A binder for this site faces a mixed chemical problem. The target, a ubiquitin-like domain-containing protein from Coriobacteriaceae, presents strands and helix with nonpolar and charged side chains close together. Covering nonpolar surface releases water, but burying a polar group without a partner carries a cost.

Target sequence: MAKVMFDVLLPSTGRHYDFWVPEDMPMQQVSQLVAEAMQVAEPDYYEAAPDAALMYVPTGEIQEPSATAAEIGFTDGDAFVLV

Starting nanobody, numbered sequentially along the chain: EVQLLESGGGLVQAGDSLRLSCAASGRTSSLLQVGWFRQAPGKEREFVAAIRWERGDTYYADSVKGRFTISRDNAKNTVYLQMNSLKPEDTAIYYCAASEIYMKSGKISPKLMNYWGQGTQVTVSS

A model of the two together, with the target as the first chain:
Amino acid sequence: MAKVMFDVLLPSTGRHYDFWVPEDMPMQQVSQLVAEAMQVAEPDYYEAAPDAALMYVPTGEIQEPSATAAEIGFTDGDAFVLV
Amino acid sequence: EVQLLESGGGLVQAGDSLRLSCAASGRTSSLLQVGWFRQAPGKEREFVAAIRWERGDTYYADSVKGRFTISRDNAKNTVYLQMNSLKPEDTAIYYCAASEIYMKSGKISPKLMNYWGQGTQVTVSS
């Protein structure tokens, strides 16, 4: 499986968005692509920044930039907050 | 890394048909969708059509619905855009683009595409 589904909360809307992302992509790149997609989807409520990040809800942590979903072991439905 | 190679552009008359091809190579298993965008002189690049790489779901801009068909040949890693009933207003540079992420119910935008082809010119004379 080359892709995983993340459940991403955008705090400014209080809504959850489903993203499919590659398991072997560095999390820094994943975060930037998610942020850009969110800005397109919610331009009145979100502006993508270079330091945008996905915080993993169960731990409250932001992953190492070079780590991948496959290396960490994220699976479909894992919950994140876009900060 | 993914490379996209377009082909099939040309000069045709109004009412004619044309088929564009986009051959994907490299790490194509990472792709979630492939699509076509176009840019007419003096205008912004706009969405034309997209196909979800794995599931085959298709999406079209209103201006091309019923006239253009996007399809995929899985064995060749190639996406096609069949353009029927061409009009002068379809004249543009057509770009193949691909994305490694997919947002459910998300707007299809050039900003979401992380791979782009070089573009192929389609000119429709009246």

All structures were computed rather than measured, and whether a mutation strengthened, weakened or maintained binding was also predicted computationally. Each candidate was made from, and compared with, the current lead, initially the starting nanobody.

## Candidate 1: Y102F

Y102F removed a hydroxyl from CDR3. The starting nanobody had no reliable placement on the target, so Y102 had no known partners. The calculation disfavored the mutation. The variant could not be placed either, leaving the cause unclear.

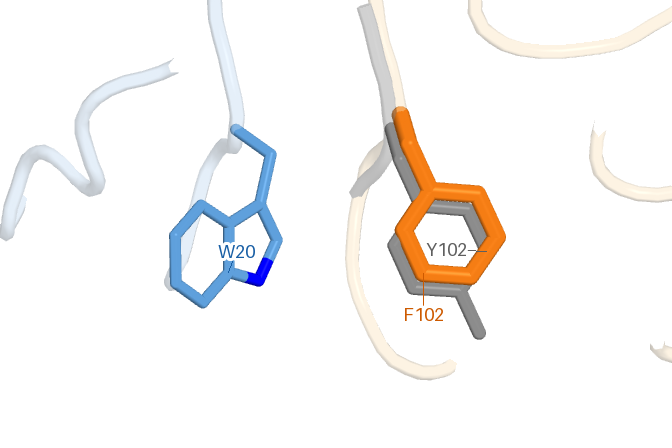
Y102F with target W20, showing the old side chain in gray, the new one in orange and the target in blue. Only one of the repeated predictions is pictured each time, with dashes for its possible hydrogen bonds; the text counts only contacts that most of the models share.

## Candidate 2: E100L, M103I, S109N

E100L, M103I and S109N altered CDR3 at positions with no established contacts. This combination was disfavored. No dependable pose emerged, and the effects of the individual mutations could not be separated.

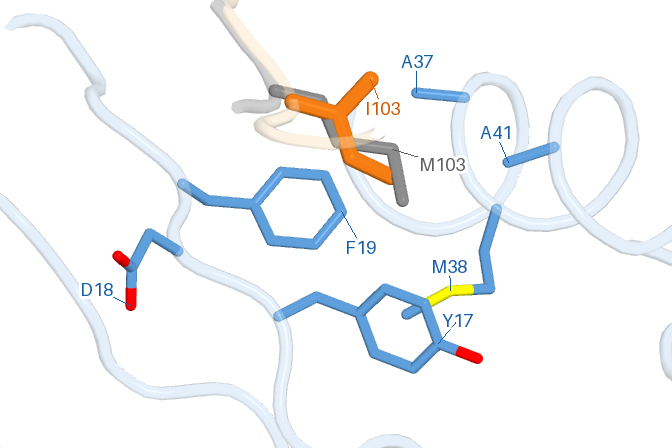
M103I with target Y17, F19, A37 and A41.

## Candidate 3: M103L

M103L replaced a flexible CDR3 methionine, whose partners were unknown, with branched leucine. The calculation disfavored it, and the binding geometry remained too uncertain to say why.

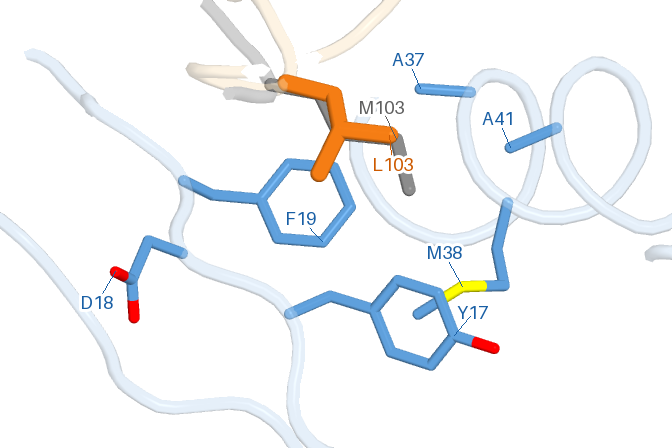
M103L with target Y17, F19, A37 and A41.

## Candidate 4: R27N

R27N removed a positive charge from CDR1, again at a position without defined contacts. The calculation was essentially indifferent. The nanobody still lacked a settled pose, and the starting sequence remained the current lead.

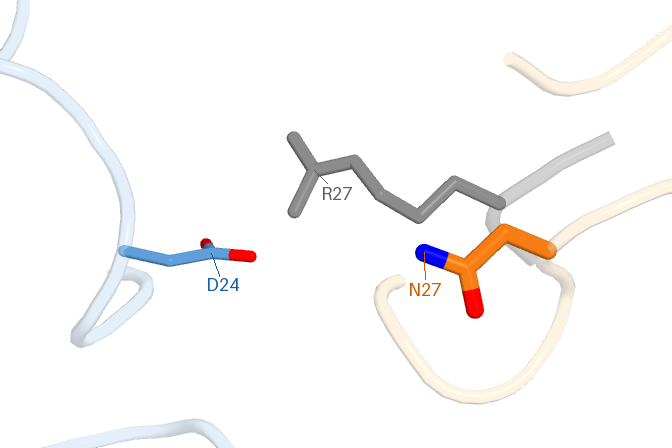
R27N with target D24.

## Candidate 5: E100L

E100L, this time alone, exchanged a CDR3 glutamate with no assigned partners for leucine. It was favored by the calculation and became the current lead. A credible pose appeared, with L100 against target M25 and helix residue L33. These nonpolar neighbors probably accommodated a hydrocarbon more readily than a carboxylate, which is costly to strip of water.

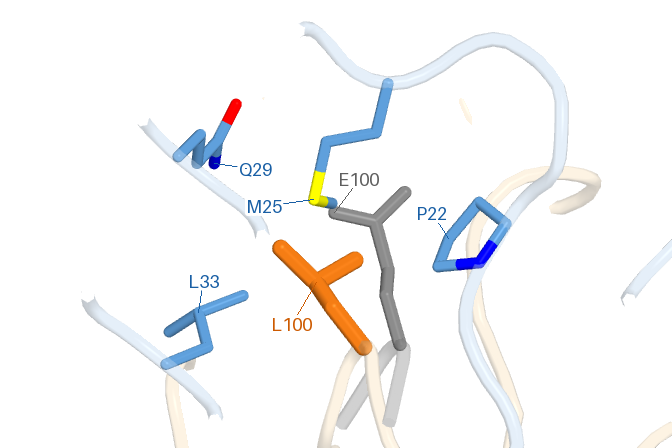
E100L with target P22, M25, Q29 and L33.

## Candidate 6: Y102H

Y102H changed a CDR3 residue that lay against target W20 and shared a backbone-to-backbone hydrogen bond with it. The calculation strongly disfavored the swap. The pose became unreliable. Histidine has the same backbone groups, so its smaller, more polar ring may have supported this pairing less well.

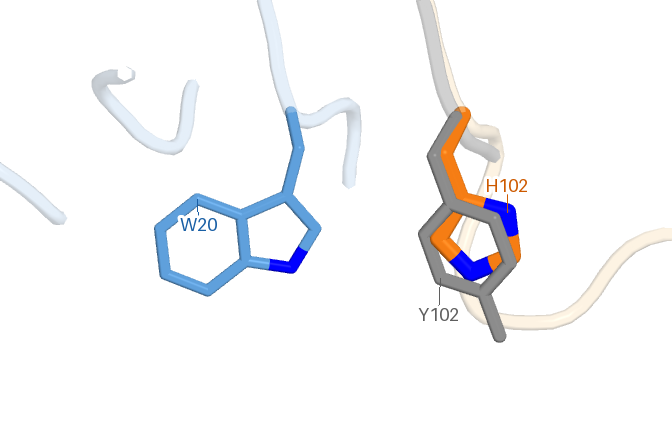
Y102H with target W20.

## Candidate 7: S30I, L100V, L112W

S30I, L100V and L112W came together. In CDR1, S30 had grazed target M1, K3 and P22. In CDR3, L100 had covered target M25 and L33, and L112 had rested on target A37 and V40. The set was strongly disfavored, and the model lost its clear placement. Tryptophan may have crowded the helix, or valine fitted poorly, but no single cause was isolated.

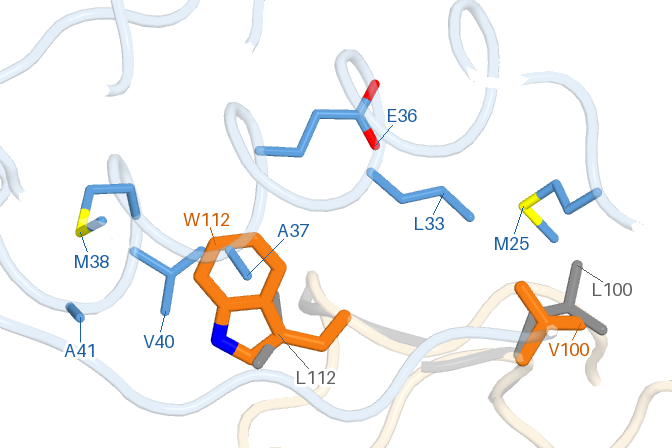
L112W and L100V, laid onto the earlier design's pose, with target M25, L33, A37 and V40.

## Candidate 8: S30F

S30F put an aromatic ring in place of the CDR1 serine that only brushed target M1, K3 and P22. The calculation favored it, making this the current lead. F30 lay across target P22, D24 and M25, while the binder's I101 gained contact with target F19. The broad ring plausibly covered surface beyond serine's reach and steadied the neighboring CDR3.

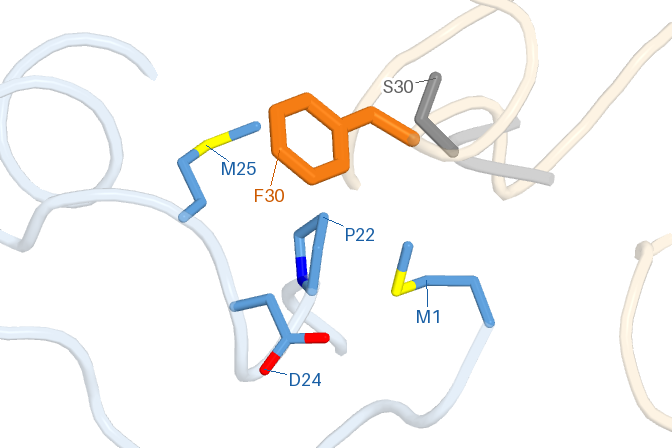
S30F with target M1, P22, D24 and M25.

## Candidate 9: E54L, L100A, L112I

E54L altered a CDR2 residue touching target K3. It came with L100A, at the contact with target M25 and L33, and L112I, at the contact with target A37 and V40. Predicted binding was about unchanged, and the current lead stayed.

A100 only skimmed the target, I112 kept just target V40, and the binder's L32 left target P22. However, L54 reached target M1, K3 and W20, the binder's S29 hydrogen-bonded to target D24, and its N114 met target L33. Gains may have offset losses.

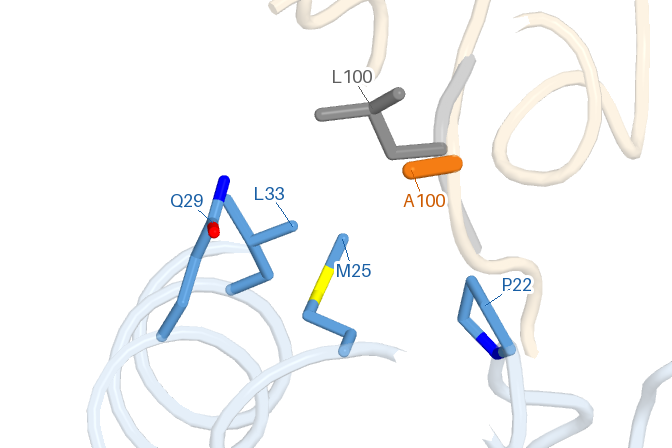
L100A with target P22, M25, Q29 and L33.

## Candidate 10: M103L

M103L was tried again, now with M103 seen nestling against target Y17, F19 and A41. This time the calculation disfavored it strongly. No trustworthy pose survived. In this setting, leucine may have lacked the reach or flexibility to span the strand and helix.

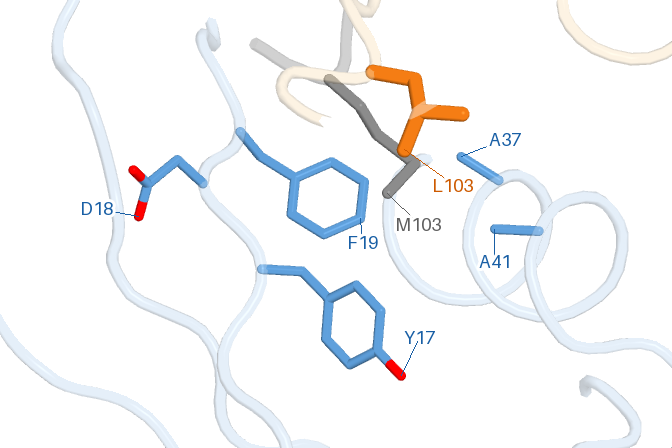
M103L, laid onto the earlier design's pose, with target Y17, F19 and A41.

## Candidate 11: S29V, M103F, K104Y

S29V changed a CDR1 residue that scarcely met target M1. Alongside it, M103F altered the contact with target Y17, F19 and A41, and K104Y replaced a lysine that lay against target D18 and paired with its backbone. The trio was heavily disfavored, and its placement was uncertain. Adjacent new rings may have crowded the strand, although blame could not be assigned.

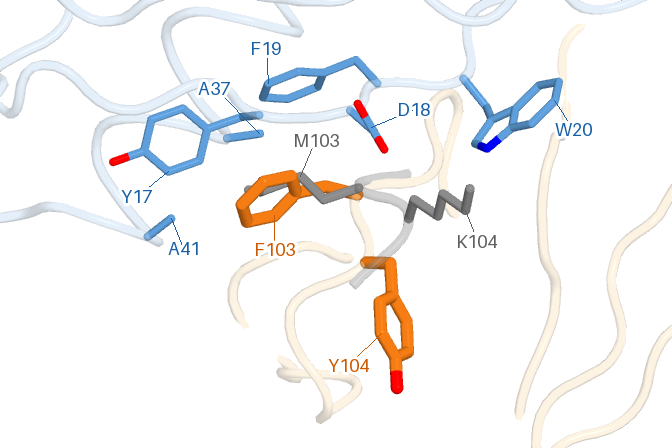
M103F and K104Y with target Y17, D18, F19 and A41.

## Candidate 12: L31I, M103L, G106Y

L31I in CDR1 and G106Y in CDR3 changed residues with no lasting target contact. They accompanied M103L, where methionine touched target Y17, F19 and A41. The calculation favored the combination, and all three passed into the current lead.

I31 grazed target K3, and the binder's L32 lost target V21. L103 kept target Y17 and F19 but not A41. Y106 lay against target Y17 and A41 and hydrogen-bonded to target E42. Since M103L alone had been disfavored, its companions evidently changed the balance. Tyrosine may have covered what leucine left open, but its contribution was not isolated.

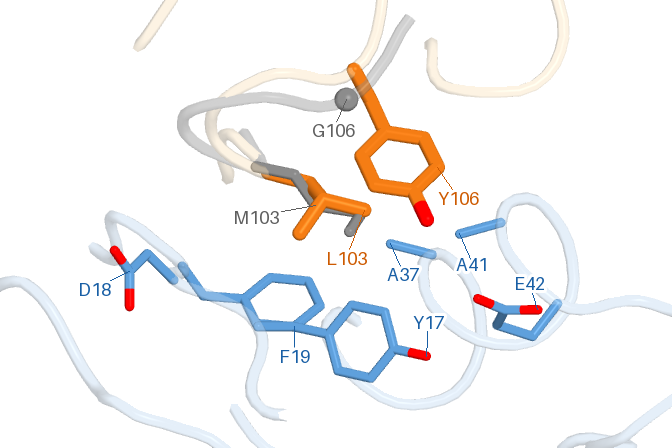
M103L and G106Y with target Y17, F19, A41 and E42.

## Candidate 13: F30G

F30G removed the CDR1 ring lying over target P22, D24 and M25. The calculation came down strongly against it, and the pose was no longer dependable. Glycine offers no side chain and loosens a loop, so the loss supported the view that F30 served as an anchor.

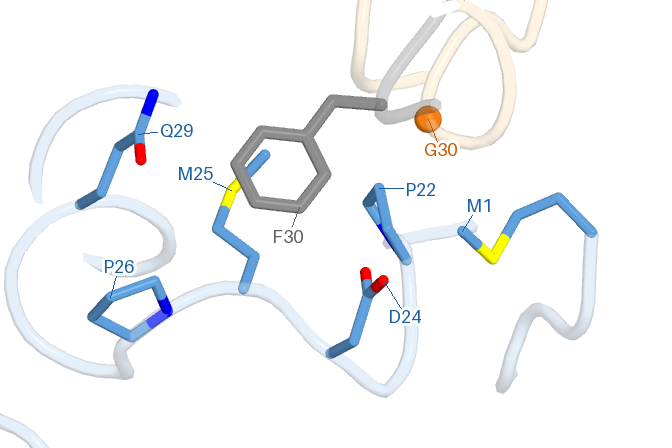
F30G with target P22, D24 and M25.

## Candidate 14: I101Y

I101Y enlarged a CDR3 residue tucked among target F19, V21, L33 and V34. It was strongly disfavored. Y101 kept target F19 and L33, lost V21 and V34, and reached A37, which the binder's L112 no longer touched. The ring was probably too large to sit deep between strand and helix.

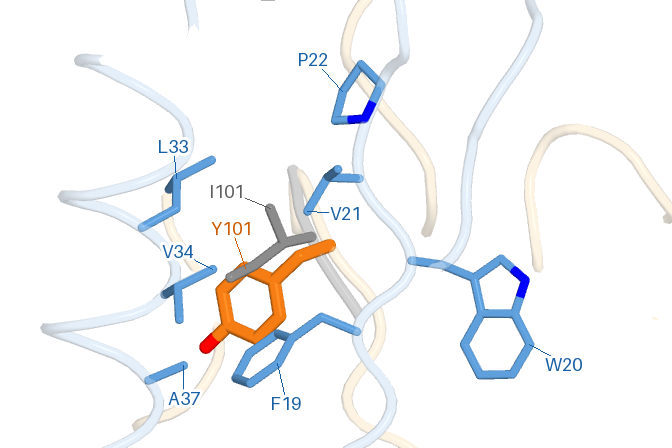
I101Y with target F19, V21, L33, V34 and A37.

## Candidate 15: I101V, Y102M, K104R

I101V shortened the residue among target F19, V21, L33 and V34. Y102M and K104R changed the residues resting on, and backbone-paired with, target W20 and D18 respectively. The calculation had no clear preference, so none was kept.

Both backbone bonds persisted, and R104 added a salt bridge to target D18. V101 retained only target V21 and L33, and M102 no longer packed against target W20. Elsewhere in the binder, E1 hydrogen-bonded to target Q29 and L32 regained target V21, but R52 approached the like-charged target K3 and Y106 lost target Y17 and E42. The preserved strand pairing may have made this reshuffling tolerable.

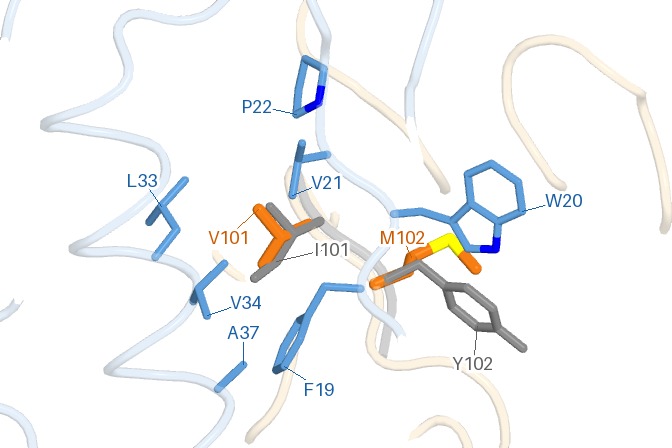
I101V and Y102M with target F19, W20, V21, L33 and V34.

## Candidate 16: L103V

L103V shortened the CDR3 side chain touching target Y17 and F19. The calculation strongly disfavored the result. V103 reached only target F19, suggesting that valine was too short to fill this space.

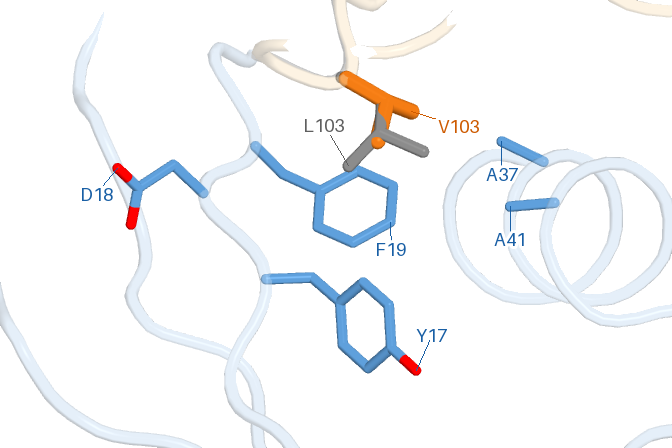
L103V with target Y17 and F19.

## Candidate 17: K104R

K104R, now alone, kept the positive charge on the residue that contacted target D18 and bonded to its backbone. It was neither favored nor disfavored, and lysine stayed. R104 preserved those interactions and added a salt bridge to target D18. Competition from water may have left that ion pair worth little.

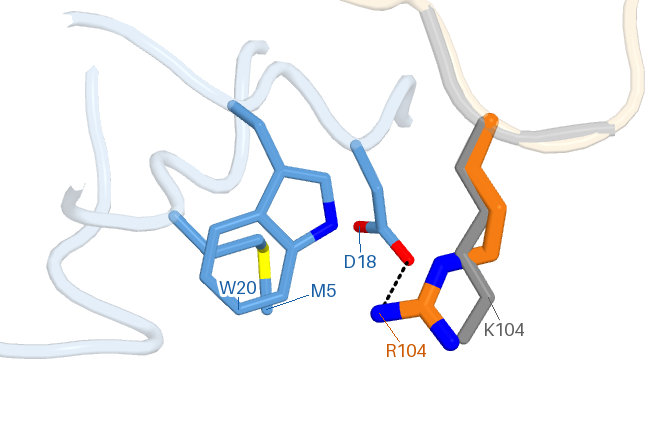
K104R with target M5, D18 and W20.

## Candidate 18: L103F

L103F placed a ring where leucine met target Y17 and F19. This was strongly disfavored by the calculation. F103 touched target F19, A37 and A41 but not Y17. The binder's Y106 lost its hydrogen bond to target E42, while its E54 gained target M1. The rigid ring probably leaned toward the helix and disturbed Y106.

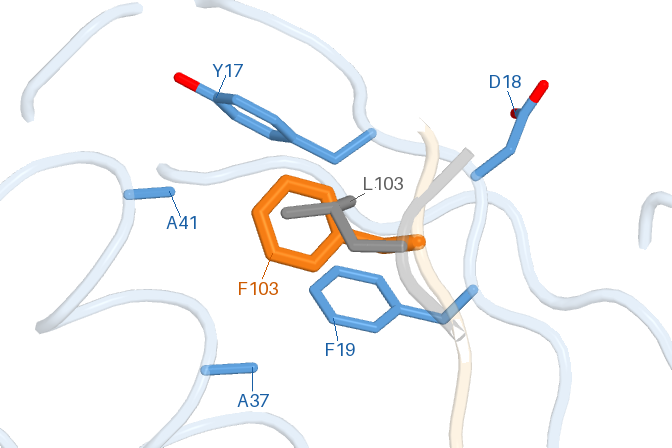
L103F with target Y17, F19, A37 and A41.

## Candidate 19: L32V

L32V trimmed a CDR1 residue lying against target K3, W20 and P22. The calculation rated it about level with the current lead, which was retained. V32 kept only target K3, and the binder's E54 picked up target M1. The lost contacts may have been peripheral.

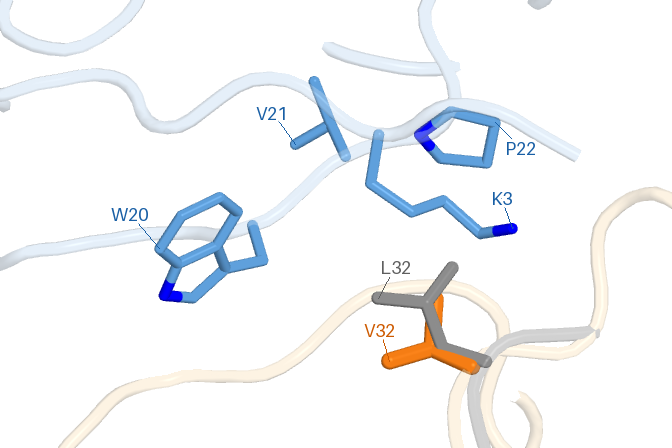
L32V with target K3, W20, V21 and P22.

## The resulting design

The overall best was candidate 12, carrying S30F, L31I, E100L, M103L and G106Y. The calculation favored it by a wide margin over the start, although the predicted interface was only moderately confident.

Final nanobody: EVQLLESGGGLVQAGDSLRLSCAASGRTSFILQVGWFRQAPGKEREFVAAIRWERGDTYYADSVKGRFTISRDNAKNTVYLQMNSLKPEDTAIYYCAASLIYLKSYKISPKLMNYWGQGTQVTVSS

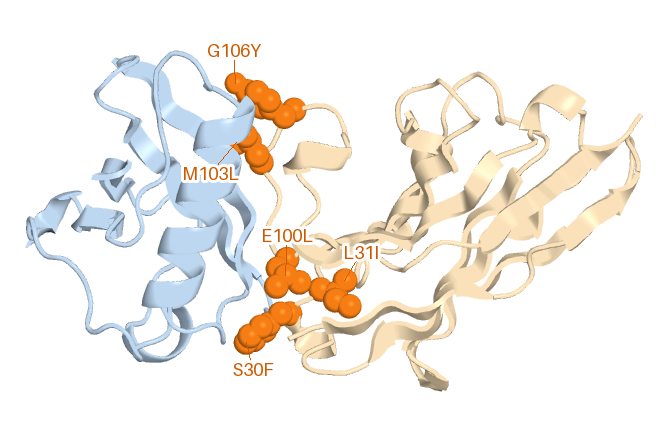
The final complex, with the target pale blue, the binder pale orange and the side chains that differ from the start as orange spheres.

The predictions favored a CDR3 that paired its backbone with target W20 and D18, through binder positions 102 and 104, and set nonpolar side chains between strand and helix. Position 100 preferred leucine to glutamate beside target M25 and L33. Position 101 suited a compact aliphatic residue near target F19 and V21. Position 103 needed a closely fitting side chain against target Y17 and F19, with leucine favored only in the company of the binder's I31 and Y106.

Around this core, the calculation favored phenylalanine at binder position 30, over target P22, D24 and M25. In the model, the binder's Y106 reached target A41 and E42, its K111 and L112 lay along the helix, and its E54 formed a salt bridge with target K3. The predictions argued against glycine at 30, tyrosine at 101, histidine at 102, and valine or phenylalanine at 103, while an extra salt bridge at 104 brought no clear gain.